# Recognition of NrdI by an antibody Fv

A leucine in a loop near the N terminus of Sphingobacterium NrdI, the target, is met by both chains of the starting antibody Fv. The site extends from there across hydrophobic strand residues to further loops and helices. All structures and binding outcomes described here come from computation, not measurement.

Target: MVYFNIIKTPLLMAVYYDTKTGNVRNFIKKLLAMASNMIAININDINEGDVLLPGHLITYTTGSGSVPVTTQYFRERNFQSVLSISASGNKNWGKNFSVSGDILAERYALFLVHKFEMTGFEEDVKKVLKDIFSIEECRSRIL

Starting Fv: VH: QVQLQESGPGLVKPSETLSLTCTVSGFSDKGYLWHWVRQAPGKGLEWLGVINYGGKTLYNTPFTSRLTISVDTSKNQFSLKLSSVTAADTAVYYCARFDIILRVHWGQGTLVTVSS VL: EIVLTQSPDFQSVTPKEKVTITCRASQSVRFFLHWYQQKPDQSPKLLIKHTSFLVSGIPSRFSGSGSGTDFTLTINSLEAEDAATYYCQQGFIEALTFGQGTKLEIK

In silico complex, binder last:
């Protein structure tokens, strides 16, 4: 995949992800296969003393439609490092489909990039990647 | 645990090329950004540039015509070359490593004097 | 390009006094503003990350505030060991920028 070579991007792009059933982790694997300068870290591996690059949060929605506890904990400690949010869910949950992204975006005025079902289709991965690149290109052009 | 050490000649003649190497112990993967920063005697910190594991670089604008930063992943080293030096390039040169969780590690610095 | 301008360039201070150092960015860096302390012949030492978060092991007399373009480092009761040069540094974009530095000396 060479799409990102056309778009000017930073030397390193950070993704912070939270996952429970493996859906987000599988989405992350697909995403990283398409972007060689992207590095992802599970938020549960981040220590309190760590200083984070500006980066993109990819999380999931609980079956009850709430923000995962681990995502909430990460947000409270590191909210200033988050540039965008994407969230997974299950369309069978109806109104609760991927709402954790909506909750986080509204509370912190963050840019909601994408809501996707389960592990995401290839089209979902490409959408997220394209929007992340657009945000990072805009950030790198600050005059 | 991660340690960075700058090495290279301490004296360089005007018009020649300043060349430094940063050796990294504990290096393990591609999640790092490697920076060069310098500080002229009595002056502030000046960022020179950065390289990623894949060899992509970004240079501070005044140095784009003279600066080359490179990485040798087989030796856990990254290097600085600054061509056509003058006395204004006399400085302590630092290498620094940033990772995705921004654990910032600085080398001890090495003084390079540009003098005839 | 983001320019960081510190004030003052130099200050001679009496121990136990409150010291305030400012950093102004030419464009918003949101909260990605860090403060370093550098003593003679030493590498820079990170004091405060992300505007206001103290790095582990840094005394609580140091604090940071601000957002966007205007930032402040405060030392609430200066100790003799705080004589050093202080730099702000933005981390919003990869082309790092340091302020020109503020040198603190003890009277």
């Amino acid at each position: 995949m060479v799409y990102f070579n056309i778009i000017k991007t930073p030397l390193l792009m950070a993704v912070y992800y939270d996952t429970k059933t493996g859906n987000v982790r599988n989405f992350i694997k697909k995403l990283l296969a398409m972007a060689s300068n992207m590095i992802a870290i599970n938020i549960n591996d981040i220590n309190e003393g760590d200083v984070l690059l500006p980066g993109h949060l990819i999380t999931y929605t609980t079956g009850s439609g709430s923000v995962p506890v681990t995502t909430q904990y990460f947000r409270e400690r590191n909210f200033q490092s988050v540039l965008s949010i994407s969230a997974s869910g299950n369309k069978n949950w109806g109104k609760n489909f991927s709402v954790s992204g909506d909750i986080l975006a509204e509370r912190y005025a963050l840019f909601l990039v994408h809501k996707f079902e389960m592990t995401g289709f290839e089209e979902d991965v490409k959408k997220v990647l394209k929007d992340i690149f657009s945000i990072e290109e805009c950030r790198s052009r600050i005059l | 645990q991660v340690q960075l050490q700058e090495s290279g000649p301490g004296l360089v003649k005007p018009s020649e090329t300043l060349s430094l190497t940063c050796t990294v112990s504990g290096f393990s993967d591609k999640g790092y950004l490697w920076h060069w920063v310098r500080q002229a005697p009595g002056k502030g910190l000046e960022w020179l540039g950065v390289i990623n594991y894949g060899g992509k670089t970004l240079y501070n604008t005044p140095f784009t015509s003279r600066l080359t930063i490179s990485v040798d992943t087989s030796k856990n080293q990254f290097s600085l070359k600054l061509s056509s030096v003058t006395a204004a390039d006399t400085a302590v040169y630092y290498c620094a490593r940033f990772d995705i969780i921004l654990r910032v590690h600085w080398g001890q610095g090495t003084l390079v004097t540009v003098s005839s | 390009e983001i320019v960081l301008t510190q004030s003052p360039d130099f200050q001679s201070v009496t121990p136990k006094e409150k010291v305030t150092i400012t950093c102004r960015a030419s464009q918003s860096v949101r909260f990605f503003l860090h403060w370093y302390q550098q003593k003679p012949d030493q590498s820079p030492k990170l004091l405060i990350k992300h505007t206001s978060f103290l790095v582990s092991g840094i005394p609580s007399r140091f604090s940071g505030s601000g957002s966007g373009t205007d930032f402040t480092l405060t030392i609430n009761s200066l100790e003799a060991e705080d004589a050093a040069t202080y730099y702000c540094q933005q981390g919003f974009i990869e082309a790092l920028t340091f302020g020109q530095g503020t040198k603190l000396e003890i009277k």

Antibody residues carry the prefix H: (heavy) or L: (light), and target residues carry none. Numbering runs sequentially along each chain, making that leucine Leu11.

## Trial 1

The replacements are H:Asp99 to Tyr, L:Gln27 to Trp and L:Glu94 to Lys. H:Asp99 grazes Leu53, L:Gln27 contacts Ile142 and Leu143, and L:Glu94 lies against Pro10 and Leu11, hydrogen-bonding to the Leu11 and Leu12 backbone.

The modelled interface deteriorates sharply, leaving no reliable pose. Lysine cannot accept hydrogen bonds as glutamate does, although either new aromatic residue could also be responsible.

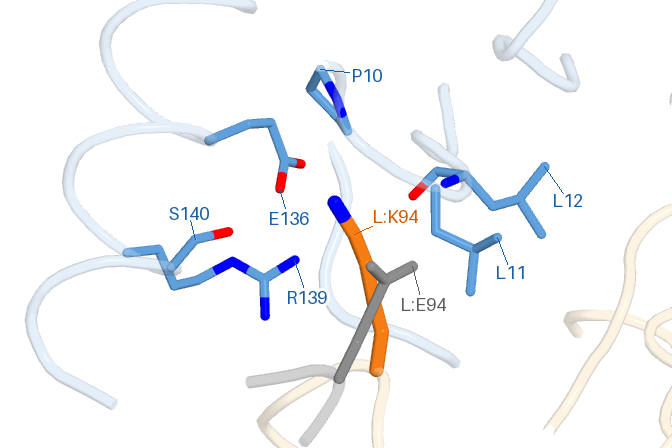
L:Glu94 to Lys near Pro10, Leu11 and Leu12, with the old side chain gray, the new one orange and target residues blue. In every panel, a dashed line is a polar contact in that particular model; the text follows the consensus of the predictions, so the two can differ.

## Trial 2

This trial combines H:Ile51 to Met, H:Asn52 to Trp and H:Leu102 to Met. H:Ile51 brushes Leu11, H:Asn52 hydrogen-bonds to that leucine's backbone, and H:Leu102 pairs backbones with Val51.

Relative to the start, the modelled interface deteriorates. H:Met51 makes no lasting contact, while H:Met102 keeps the pairing and adds Leu52 and Leu53. H:Trp52 reaches Leu12 and Asn37 but forfeits the hydrogen bond, and H:Leu33 loses Leu11. The indole probably disturbs a close polar fit.

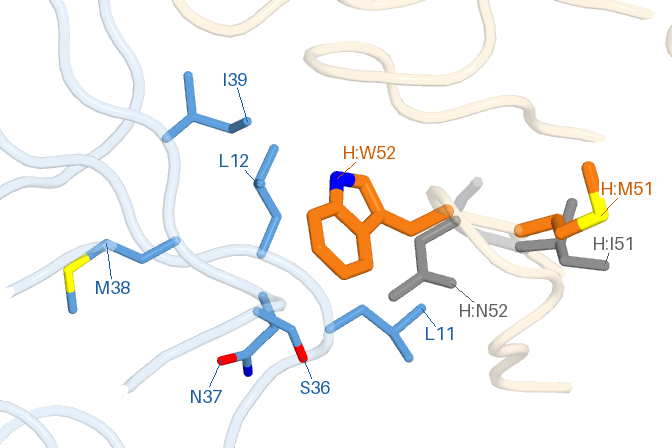
H:Asn52 to Trp and H:Ile51 to Met, with Leu11, Leu12 and Asn37.

## Trial 3

H:Val50 to Thr alters a contact with Leu11, H:Arg103 to Met replaces the salt-bridge partner of Asp50, and L:Ser28 to Tyr changes a residue without steady contacts.

No dependable pose emerges, and the modelled interface deteriorates greatly. Lost charge pairing and added polarity beside Leu11 are both plausible causes.

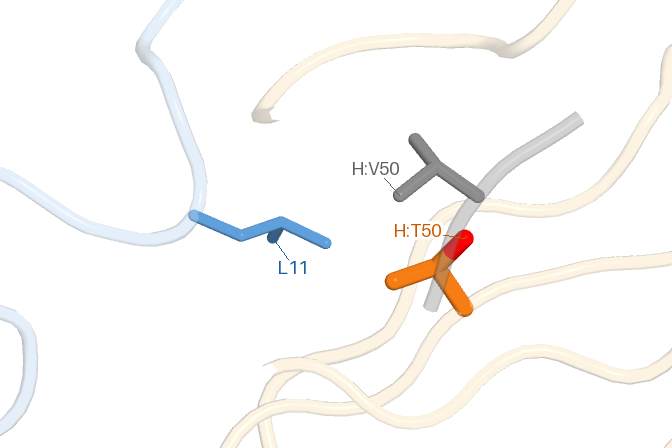
H:Val50 to Thr beside Leu11.

## Trial 4

Here the replacements are L:Arg30 to Lys, L:Phe32 to Pro and L:Glu94 to Tyr. The arginine skims Val82 and Leu83, the phenylalanine rests on Pro54 and Ser81, and the glutamate holds the Leu11 loop.

The modelled interface deteriorates severely, and new contacts cannot be assigned. Proline removes an aromatic face and may distort CDR-L1, while tyrosine may crowd the target loop.

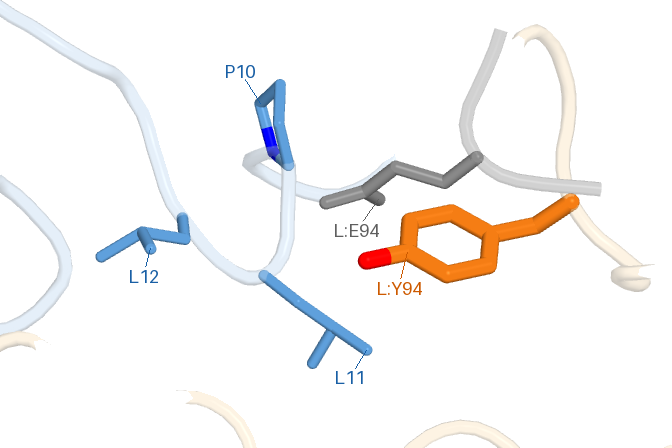
L:Glu94 to Tyr beside Pro10, Leu11 and Leu12.

## Trial 5

CDR-L3 receives L:Phe92 to Tyr, L:Ile93 to Met and L:Glu94 to Asp. L:Phe92 touches Arg139 and Ile142, L:Ile93 touches Arg139, and L:Glu94 bonds to the Leu11 and Leu12 backbone.

The modelled interface is essentially unchanged, so the start remains the best design so far. L:Tyr92 keeps Arg139, and L:Met93 takes over Ile142. L:Asp94 bonds to Leu11 but not Leu12, suggesting that a shorter carboxylate does much of the same work.

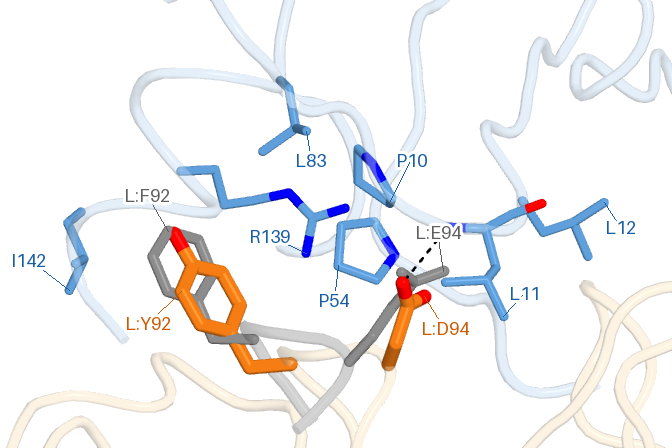
L:Glu94 to Asp and L:Phe92 to Tyr, with Leu11, Arg139 and Ile142.

## Trial 6

H:Ile100 to Phe accompanies L:His50 to Leu. The isoleucine sits among Ala14, Ile39, Ile41 and Leu53, its backbone bonded to Tyr16 and Leu53. The histidine touches Val51 and bonds to the Leu52 backbone.

The modelled interface holds about level, and neither replacement is kept. H:Phe100 loses Ala14 and Tyr16 but retains the rest, while L:Leu50 touches only Val51. The hydrophobic patch apparently accommodates a larger nonpolar group.

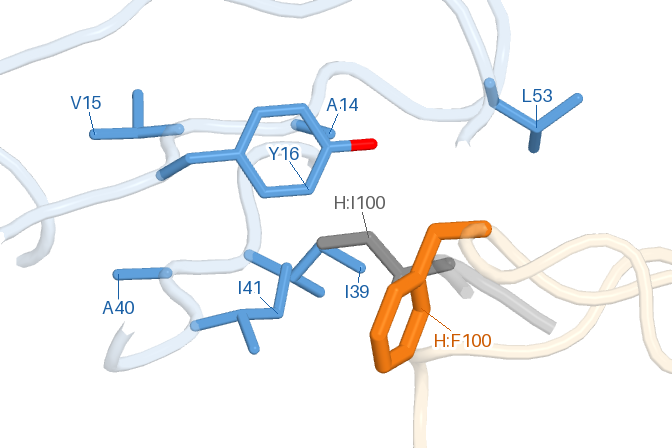
H:Ile100 to Phe among Ala14, Ile39, Ile41 and Leu53.

## Trial 7

The replacements H:Ile100 to Thr, L:Phe32 to Val and L:Lys49 to Arg alter contacts with the hydrophobic patch, with Pro54 and Ser81, and with Val51, respectively.

A large deterioration of the modelled interface follows, with no trustworthy pose. Burying a hydroxyl among hydrocarbons is likely costly, and valine may cover Pro54 poorly.

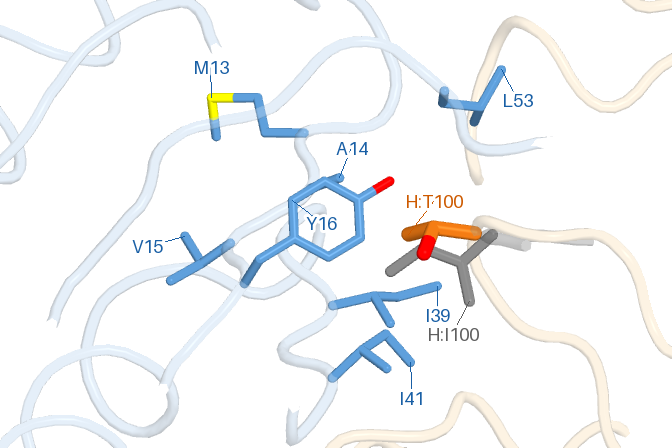
H:Ile100 to Thr among Ala14, Ile39, Ile41 and Leu53.

## Trial 8

This trial joins H:Lys56 to Asn, L:Phe32 to Tyr and L:Glu94 to Gln. The lysine touches Leu11 and bonds to the Thr9 backbone, the phenylalanine meets Pro54 and Ser81, and the glutamate engages Pro10 through Leu12.

The modelled interface deteriorates. H:Asn56 scarcely reaches Leu11, and L:Tyr32 contacts only Pro54. L:Gln94 preserves the hydrogen bonds, and L:Glu1 gains a backbone pairing with Leu143. Losing Thr9 may contribute, but the effects cannot be separated.

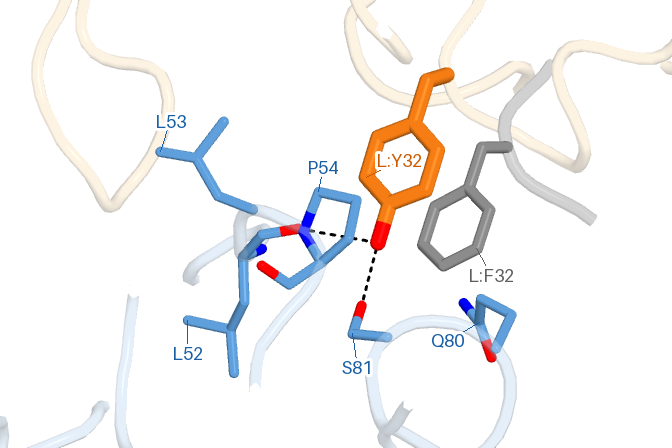
L:Phe32 to Tyr near Pro54, Gln80 and Ser81.

## Trial 9

H:Gly31 to Asn is paired with L:Phe92 to Trp. The glycine lightly touches Leu12 and Ile39, while the phenylalanine lies against Arg139 and Ile142.

The modelled interface improves, making this the best design so far. H:Asn31 rests on Ile39. L:Trp92 keeps its packing and backbone hydrogen bond with Arg139 and exchanges Ile142 for Pro54 and Leu83. Both larger side chains plausibly fill unused space, and both are carried forward.

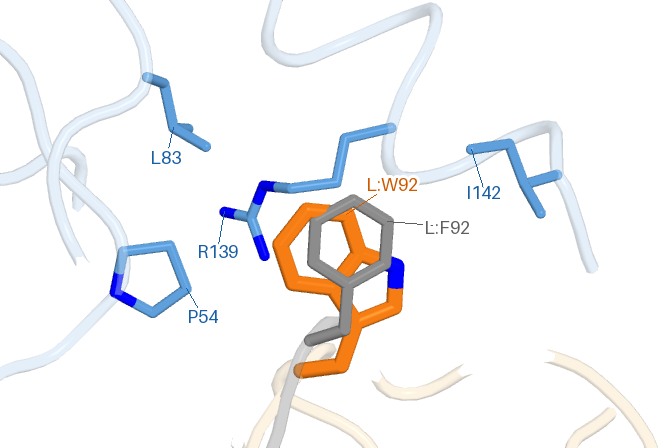
L:Phe92 to Trp with Pro54, Leu83, Arg139 and Ile142.

## Trial 10

The light chain takes L:Phe32 to Asn and L:His50 to Trp. The former residue covers Pro54 and Ser81, the latter Val51 and Leu52.

Against the best design so far, the modelled interface deteriorates heavily and the pose becomes uncertain. Removing one ring while enlarging another may leave a gap beside a clash.

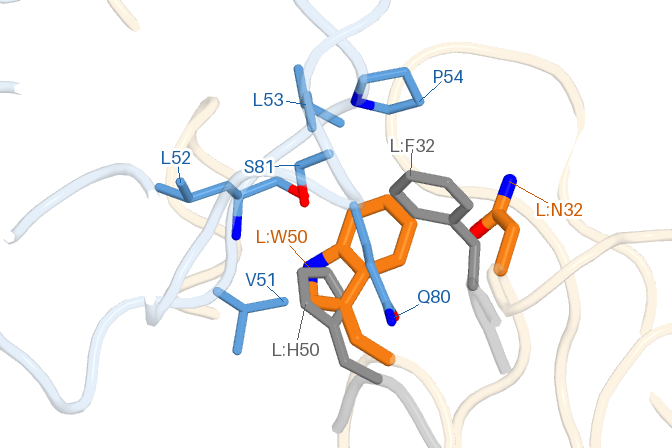
L:His50 to Trp and L:Phe32 to Asn, laid onto the earlier pose near Val51, Leu52 and Pro54.

## Trial 11

The replacements are H:Leu58 to Asn, H:Ile101 to Arg and L:Phe53 to His. H:Leu58 grazes Leu11, H:Ile101 lies against Asp50 and Leu52, and L:Phe53 has no persistent partner.

Together they improve the modelled interface, and all are retained. H:Arg101 forms a salt bridge with Asp50 and bonds to the Asp45 backbone. L:His53 bonds to the Gly49 backbone and touches Val51, while H:Asn58 meets Leu11. Better polar matching of this acidic loop probably outweighs losing the H:Lys56 bond to Thr9 and the L:His50 packing against Leu52.

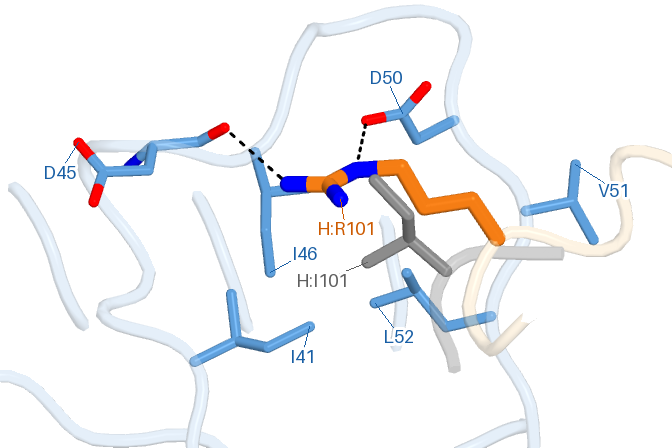
H:Ile101 to Arg near Asp45, Asp50 and Leu52.

## Trial 12

H:Ile100 to Val comes with L:Phe31 to Gly and L:Phe32 to Tyr. The isoleucine now contacts Ala14, Tyr16, Ile41 and Leu53. L:Phe31 touches Gln80, and L:Phe32 touches Pro54 and Ser81.

There is little net change in the modelled interface, and nothing is adopted. H:Val100 contacts Leu12, Ile41 and Leu53, and the L:Gly31 backbone bonds to Gln80. L:Tyr32 bonds to Ser81 and the Leu52 and Gln80 backbones, while L:His50 loses its Leu52 bond. New hydrogen bonds may offset the reduced nonpolar bulk.

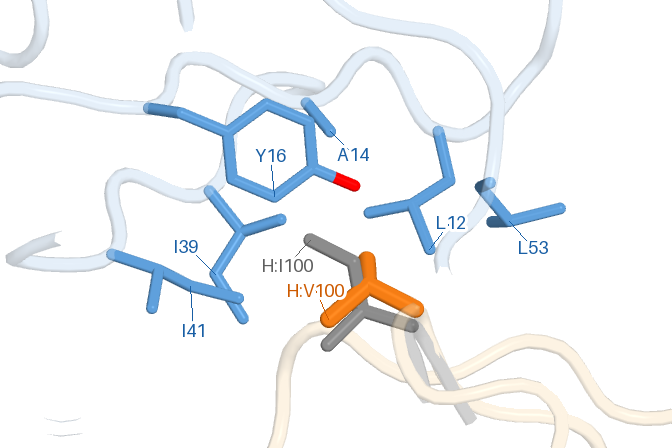
H:Ile100 to Val among Leu12, Ile41 and Leu53.

## Trial 13

H:Ile100 to Arg and L:Phe32 to Leu change the residues facing the hydrophobic patch and the Pro54–Ser81 surface, respectively.

The modelled interface deteriorates markedly, without a credible pose. The likely costs are a charge in nonpolar surroundings and the loss of a flat ring against proline.

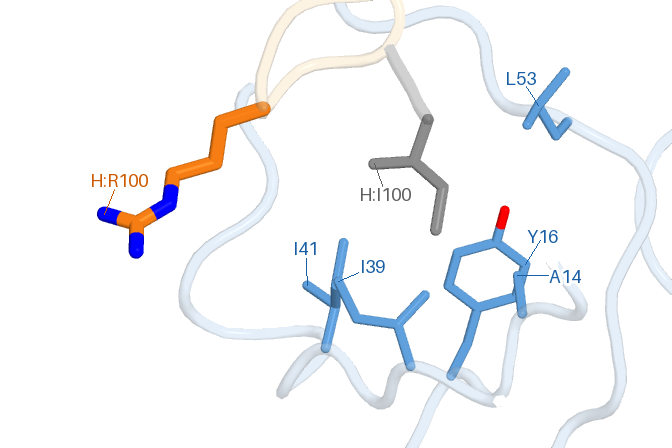
H:Ile100 to Arg, laid onto the earlier pose among Ala14, Tyr16, Ile41 and Leu53.

## Trial 14

This trial combines H:Asn52 to Leu, H:Ile100 to Val and L:Phe32 to Tyr. In turn, the old residues bond to the Leu11 backbone, fill the hydrophobic patch, and cover Pro54 and Ser81.

The result is a steep deterioration of the modelled interface. H:Val100 stays in the patch, and L:Tyr32 holds Pro54 and bonds to the Gln80 backbone. H:Leu52, however, abandons Leu11 for Leu12 and Asn37. H:Leu33 also loses Leu11, and L:Glu1 loses its bond to Leu143. Since the other two replacements are tolerated in trial 12, suspicion falls on removing the asparagine.

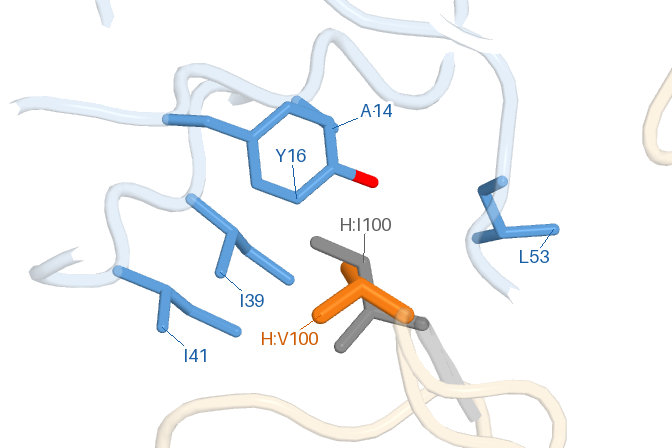
H:Ile100 to Val among Tyr16, Ile39, Ile41 and Leu53.

## Trial 15

The replacements are H:Ser28 to Thr, H:Trp34 to Ile and L:Phe32 to Tyr. Only the phenylalanine steadily touches the target, at Pro54 and Ser81.

The modelled interface improves, and all three are kept. L:Tyr32 spreads over Leu52, Leu53 and Pro54 and bonds to Ser81 and the Leu52 backbone. L:His50 gives up its Leu52 bond, while L:Arg30 gains one to the Gln80 backbone. The added hydroxyl is a plausible contributor, but earlier designs containing it show no gain. H:Thr28 and H:Ile34 make no steady contacts, so any role they play is unexplained.

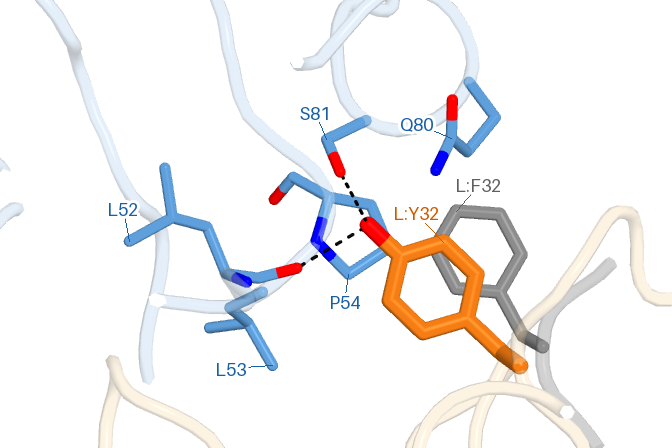
L:Phe32 to Tyr with Leu52, Leu53, Pro54 and Ser81.

## What the target asks of a binder

The best design overall comes from trial 15 and also carries the replacements of trials 9 and 11. Its modelled interface is greatly improved over the start and is predicted with confidence.

Final Fv: VH: QVQLQESGPGLVKPSETLSLTCTVSGFTDKNYLIHWVRQAPGKGLEWLGVINYGGKTNYNTPFTSRLTISVDTSKNQFSLKLSSVTAADTAVYYCARFDIRLRVHWGQGTLVTVSS VL: EIVLTQSPDFQSVTPKEKVTITCRASQSVRFYLHWYQQKPDQSPKLLIKHTSHLVSGIPSRFSGSGSGTDFTLTINSLEAEDAATYYCQQGWIEALTFGQGTKLEIK

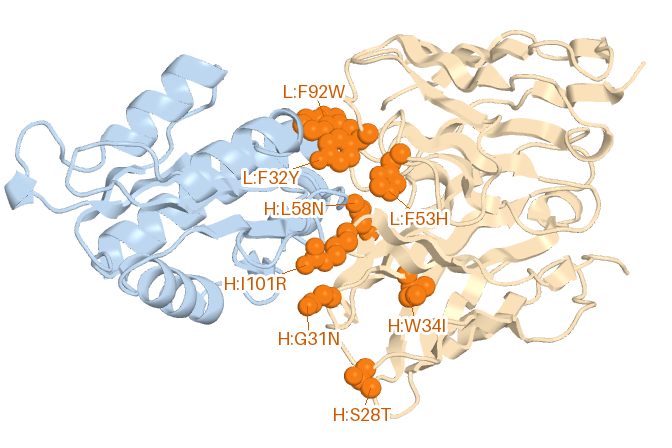
The final complex, with the target pale blue, the binder pale orange and side chains that differ from the start as orange spheres.

The predictions favor a nonpolar side chain at H:100, against Ala14, Ile39, Ile41 and Leu53, with its backbone paired to Leu53. Around Leu11 they favor packing from H:Leu33 and H:Val50, with hydrogen bonds to the target backbone from H:Asn52 and a carboxylate at L:94. The improved designs also offer H:Arg101 to Asp50 and place aromatic rings against Pro54: L:Trp92, which reaches Leu83 and Arg139, and L:Tyr32, which bonds to Leu52 and Ser81.

Because the replacements come in groups, each preference remains an inference. With that caution, the predictions argue against threonine or arginine at H:100, bulky hydrophobic residues at H:52, nonaromatic residues at L:32, and lysine or tyrosine at L:94.